# Mutating a minibinder against the phosphatase YfkJ

The target is the low molecular weight protein-tyrosine-phosphatase YfkJ from Akkermansia.

Target sequence: MNASEPYRVLFVCLGNICRSPAAEIIFKKMVKEQGLESLIESDSAGMIGYHRGCPPDARMLAALEKYGYADPGIKSRPVRKDDLEQFDLIVGMDRENLRALKQLDKNGQWEGKIVPMCFFTTRFLDEEVPDPYYGGQEGFEHVVELLEDGCFHLLKELEKRLNV

Starting binder: MREIGFNKKSLLERIIDIIREEGIENSDELIEKIEKVISGEIEITEESIDELFELVEELYEENPNMDKEDYKRYVVILKKIMNLLKQ

All structures and outcomes here are computer predictions of binding, not measurements.

## Candidate 1: F6V/K79H/N83M

What happens with F6V in the binder's N-terminal loop and K79H/N83M in helix 4?

Result: The candidate ranks worse than the start, which remains the working design. The binder shifts: where Phe6 lay against target Leu89, Val115, Phe119, Phe120, Glu157 and Arg161, Val6 meets Arg123, Phe124 and Leu125. Binder position 79 moves from target Leu125 to Phe119, and the new methionine reaches target Thr122. Losing the ring may remove an anchor, though no mutation is tested alone.

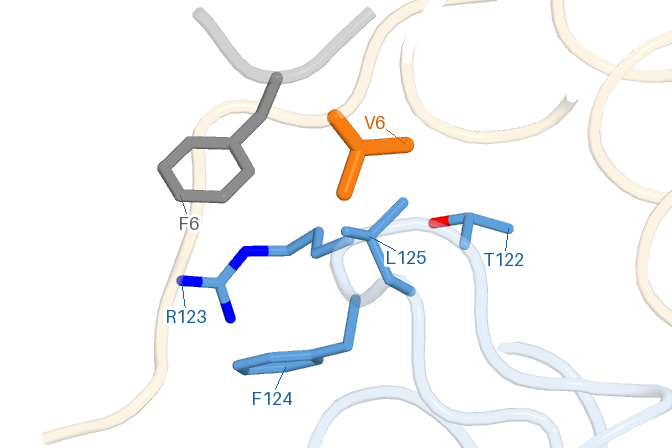
F6V near target Thr122 to Leu125, with the old binder overlaid on the new pose, the old side chain gray, the new orange and target residues blue. Dashes in these pictures mark polar contacts in a single prediction; the text follows the consensus of the predictions, so the two can differ.

## Candidate 2: K80D

How does a charge reversal in helix 4, K80D, fare?

Result: It is predicted to bind far worse and is dropped. Binder Lys80 hydrogen-bonds to target Thr121 and the backbone of Cys118 and Phe124; with aspartate, the binder cannot be placed reliably. A short, negative side chain presumably cannot replace a long one that donates hydrogen bonds to backbone carbonyls.

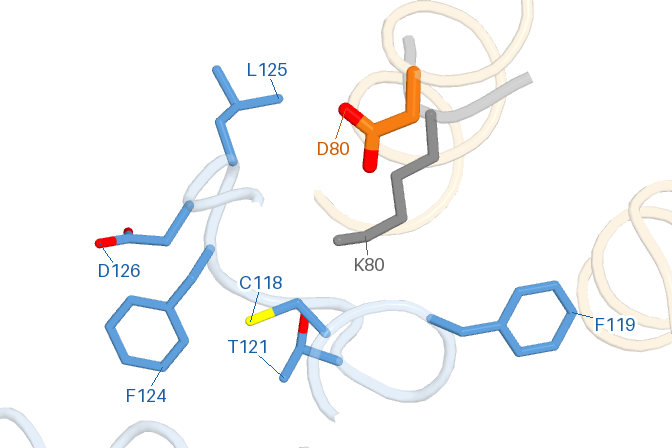
K80D overlaid on the earlier pose, near target Cys118, Thr121 and Phe124.

## Candidate 3: V76I/I77L

What about two conservative mutations in helix 4, V76I/I77L?

Result: The modelled interface improves, and both enter the working design. Binder Ile76 retains valine's contacts with target Thr122 and Leu125 and adds Arg123 and Phe124. Binder Leu77 rests on target Thr122, as isoleucine did. The extra carbon at 76 probably covers this target loop more fully, but either mutation could contribute.

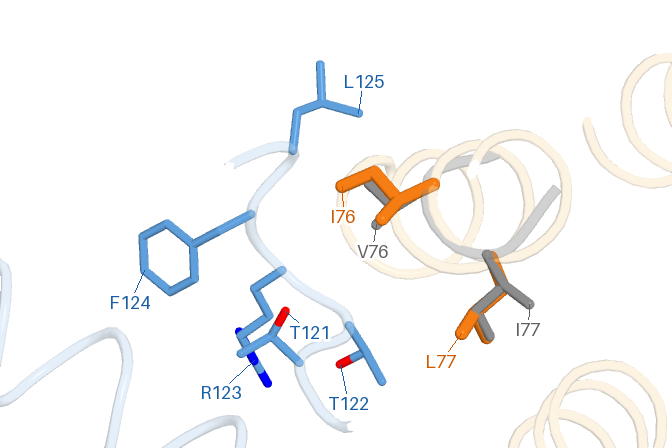
V76I/I77L beside target Thr121 to Leu125.

## Candidate 4: G5V

What does G5V, adding a side chain in the binder's N-terminal loop, do?

Result: It comes out ahead in the prediction and is kept. Position 5 hydrogen-bonds through its backbone to target Arg161 both before and after. The new contacts belong to binder Ser10, which touches target Phe119 and hydrogen-bonds to Arg161. Valine is less flexible than glycine and may help indirectly by steadying the loop.

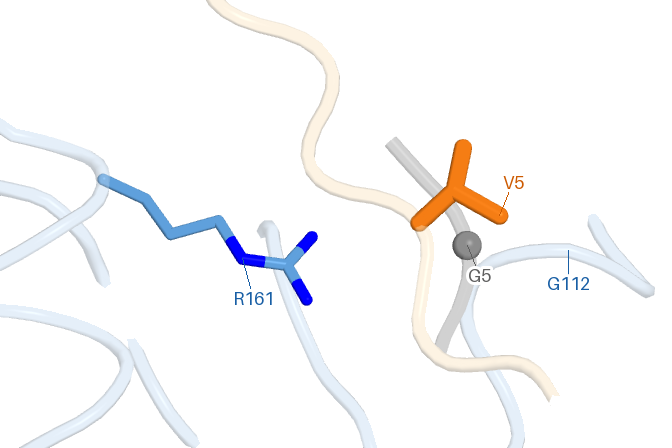
G5V with target Gly112 and Arg161.

## Candidate 5: I4V/I76V

Suppose I4V/I76V trims one carbon each from the loop and helix 4?

Result: The pair ranks worse, so both isoleucines stay. Binder Val4 holds target Tyr7 and Arg161 but loses Leu162, while binder Val76 gives up target Arg123 and Phe124. Reduced nonpolar coverage is a likely cause, although the cost cannot be divided between the sites.

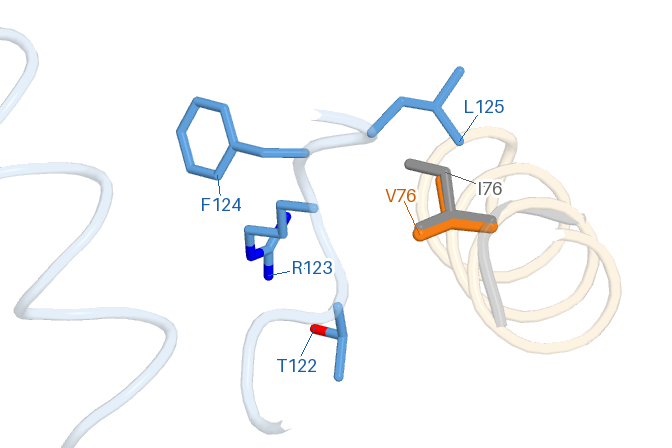
I76V beside target Thr122 to Leu125.

## Candidate 6: R2I/I4W/R14S

What follows from R2I/I4W in the loop together with R14S in helix 1?

Result: The modelled interface deteriorates sharply, and the set is discarded. The binder repositions, its Ile2 taking over Ile4's contacts with target Tyr7, Arg161 and Leu162. Binder Trp4 reaches target Leu89 and Phe120, which binder Phe6 loses, suggesting that the rings compete.

Binder Arg14 had hydrogen bonds to the backbone of target Phe119 and Phe120, packing against Phe120 and His153, and a salt bridge to Glu157. Serine makes no lasting contact, which may add to the cost.

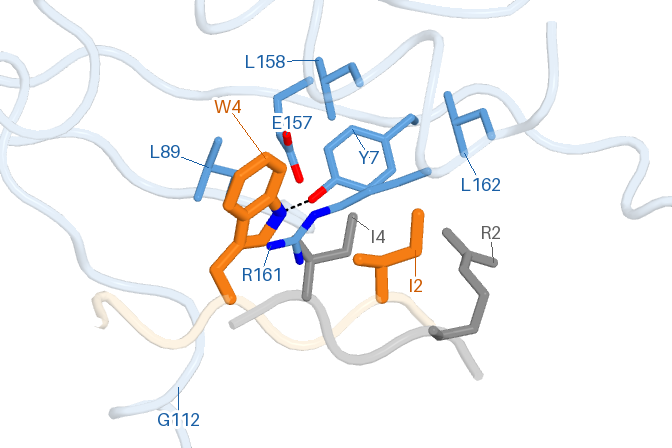
I4W and R2I near target Tyr7, Leu89 and Arg161, with the old binder overlaid on the new pose.

## Candidate 7: I4M

How does the flexible loop mutation I4M compare?

Result: It ranks about the same, and Ile4 stays. Methionine keeps the contacts with target Tyr7, Arg161 and Leu162 and adds Leu158. The extra contact brings no evident benefit.

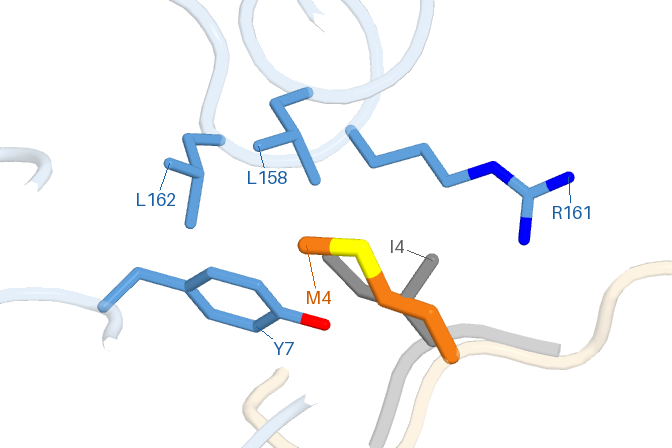
I4M among target Tyr7, Leu158, Arg161 and Leu162.

## Candidate 8: E21D

What if E21D shortens an acidic side chain in helix 1?

Result: The prediction is essentially unchanged, and Glu21 is retained. Either acid forms a salt bridge with target Lys156, so this pairing appears to tolerate both lengths.

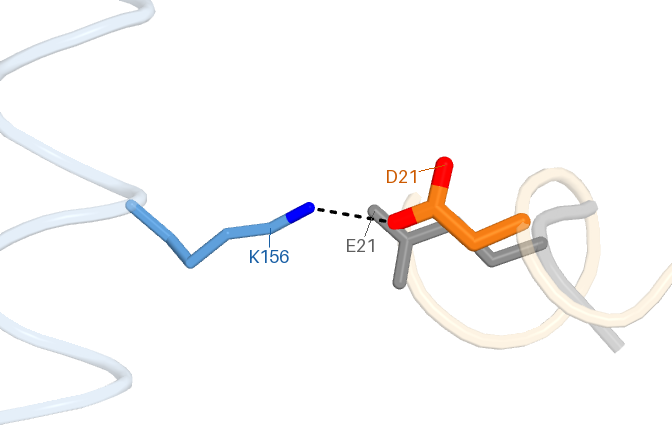
E21D opposite target Lys156.

## Candidate 9: S10W

Where does S10W, placing a large ring in helix 1, land?

Result: It falls far behind in the prediction, and Ser10 remains. Tryptophan still touches target Phe119 and adds Phe120 and Glu157, hydrogen-bonding to Glu157 instead of Arg161. However, binder Ile4 loses target Leu162, binder Val5 its bond to target Arg161, and binder Arg14 its bond to target Phe119. The bulk seems to disturb its neighbours.

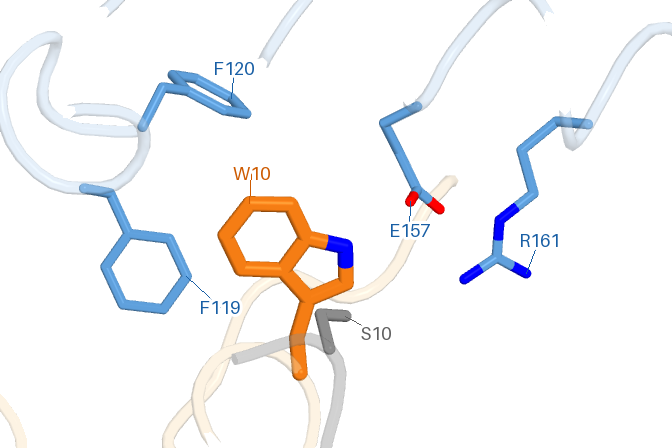
S10W with target Phe119, Phe120, Glu157 and Arg161.

## Candidate 10: R14V/E21W/I76H

What do R14V/E21W in helix 1 and I76H in helix 4 do together?

Result: This candidate is predicted to bind far worse and is set aside. Binder Val14 merely touches target Glu157, without arginine's polar bonds, and binder Trp21 leans on target Lys156 without a salt bridge. Binder His76 hydrogen-bonds to the backbone of target Thr122 but packs only against Leu125. Any of these losses could matter.

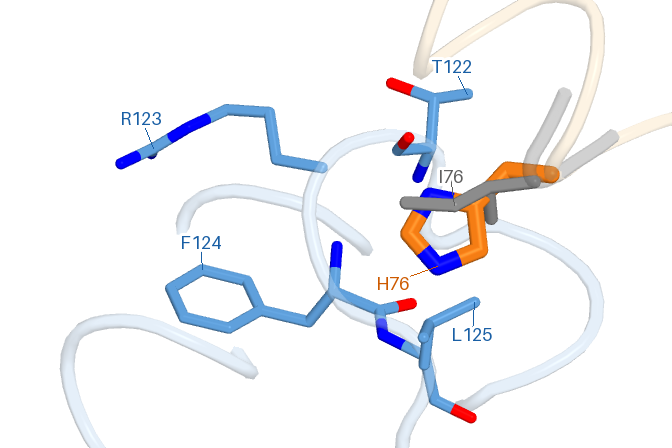
I76H beside target Thr122 to Leu125.

## Candidate 11: I4Y/R14F

How about aromatic rings in both the loop and helix 1, I4Y/R14F?

Result: The pair ranks worse, leaving the working design intact. Binder Tyr4 keeps target Tyr7 but loses Arg161 and Leu162. Binder Phe14 lies against target Phe119, Phe120 and Glu157, without arginine's polar bonds. New hydrogen bonds from helix 4 apparently do not compensate.

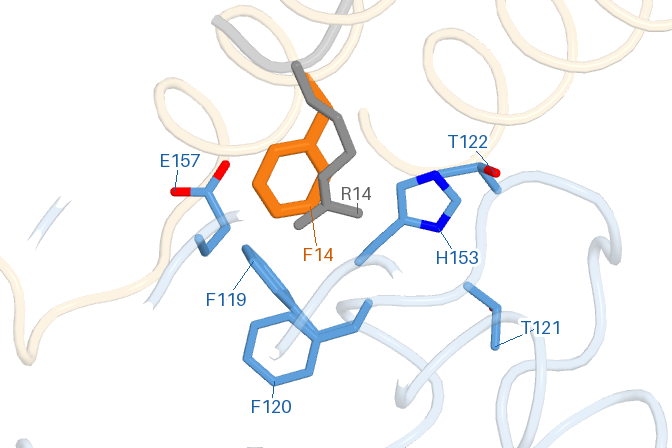
R14F near target Phe119, Phe120, His153 and Glu157.

## Candidate 12: R2K/R14M/R73Q

What happens when R2K/R14M/R73Q replaces arginines in the loop, helix 1 and helix 4?

Result: The candidate is predicted to bind better and becomes the working design. Binder Gln73 still packs against target Thr122 and Arg123, adds a hydrogen bond to Thr122, and removes a positive charge beside Arg123. Binder Met14 gives up arginine's polar bonds but lies against target His153 and Glu157, and binder position 2 loses its bond to the backbone of target Glu5.

Elsewhere, binder Lys80 gains a bond to the backbone of target Thr121, while binder Lys79 leaves target Leu125. Relief of charge repulsion is a plausible reason for the gain, but no candidate isolates it.

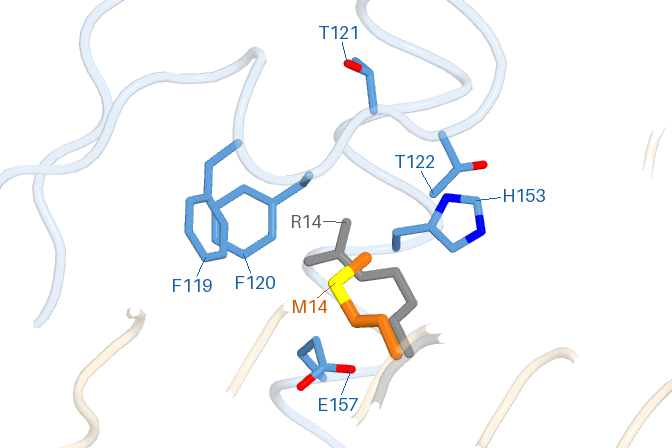
R14M near target Phe119, Phe120, His153 and Glu157.

## Candidate 13: N7D/N83K

What comes of adding charges with N7D/N83K, in the loop and helix 4?

Result: The ranking stays about level, and neither is kept. Binder position 7 only grazes target Phe119 either way. Binder Lys83 replaces a hydrogen bond to target Glu127 with a salt bridge, perhaps a roughly even trade.

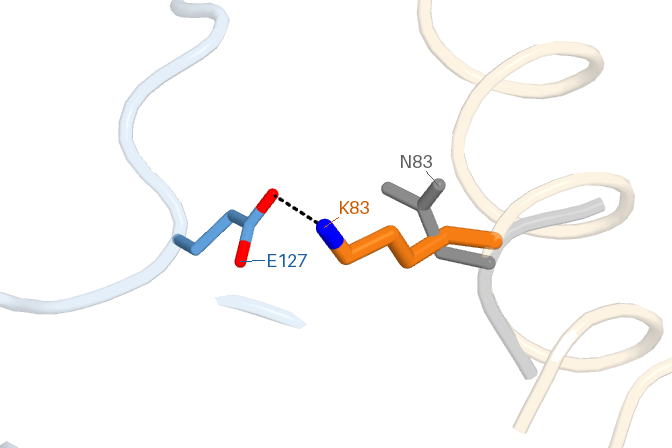
N83K opposite target Glu127.

## Candidate 14: F6M/Q73H/K80Q

How does F6M in the loop fare alongside Q73H/K80Q in helix 4?

Result: The combination ranks far worse and is dropped. No reliable placement emerges, so new contacts cannot be read. It removes both binder Phe6's ring from the target's hydrophobic patch and binder Lys80's charged tip from target Cys118 and Thr121. Candidate 2 makes the lysine a suspect, without clearing the other mutations.

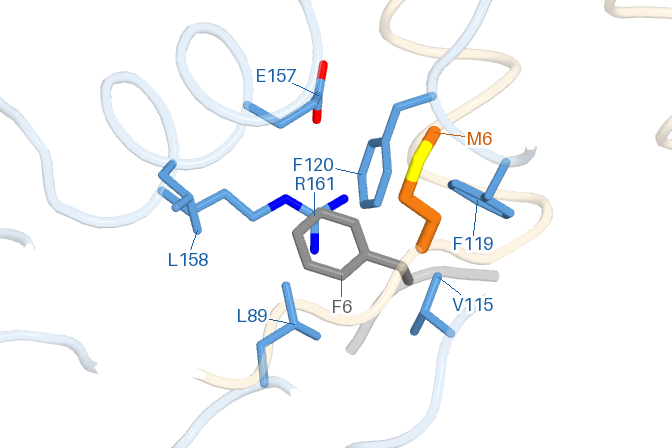
F6M overlaid on the earlier pose, near target Leu89, Val115, Phe119 and Phe120.

## Candidate 15: N7D

What does the loop mutation N7D do alone?

Result: Predicted binding hardly moves, and Asn7 stays. Both side chains only brush target Phe119, probably too lightly for the charge to matter.

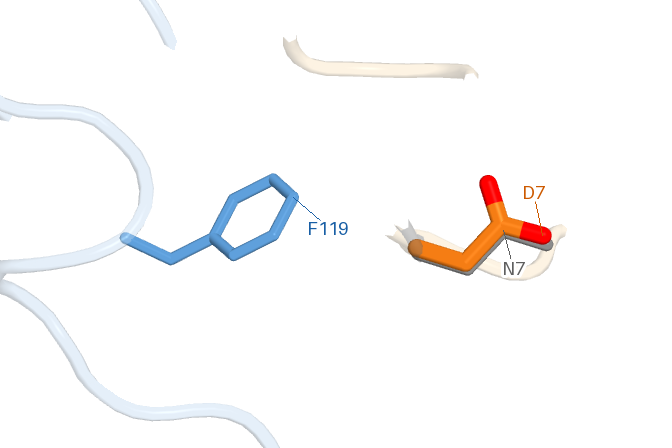
N7D beside target Phe119.

## What this target wants from a binder

The best design is candidate 12, which carries R2K/G5V/R14M/R73Q/V76I/I77L and ranks far better than the start, with a confidently predicted interface.

Final binder: MKEIVFNKKSLLEMIIDIIREEGIENSDELIEKIEKVISGEIEITEESIDELFELVEELYEENPNMDKEDYKQYVILLKKIMNLLKQ

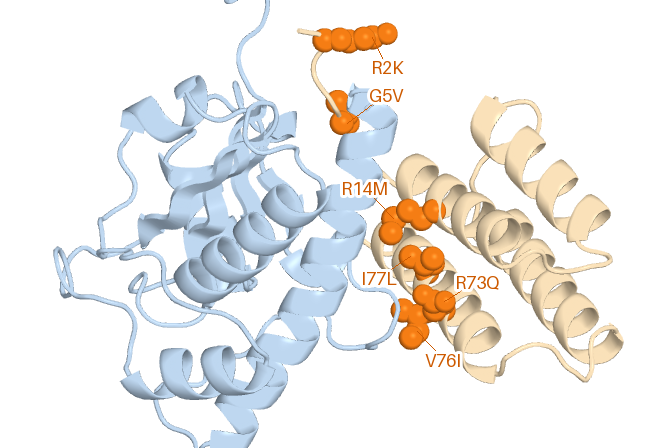
The final complex, with the target pale blue, the binder pale orange and side chains that differ from the start as orange spheres.

In the binder's loop, the predictions favor Phe6 on the target's Leu89, Val115, Phe119 and Phe120 patch, supported by valine at 5 and isoleucine or methionine at 4. In helix 1, they favor a small Ser10 and accept methionine at 14 and either acid at 21, facing target Lys156.

In helix 4, they favor Lys80 donating hydrogen bonds to target Cys118 and Thr121. Nonpolar Ile76 and Leu77 and neutral Gln73, each gained in combination, suit the target loop from Thr122 to Leu125.

The predictions argue against an acid at binder position 80 and tryptophan at 10 and, less certainly, against aromatic rings at 4 or losing the ring at 6. An added contact seems worth little if it displaces those already there.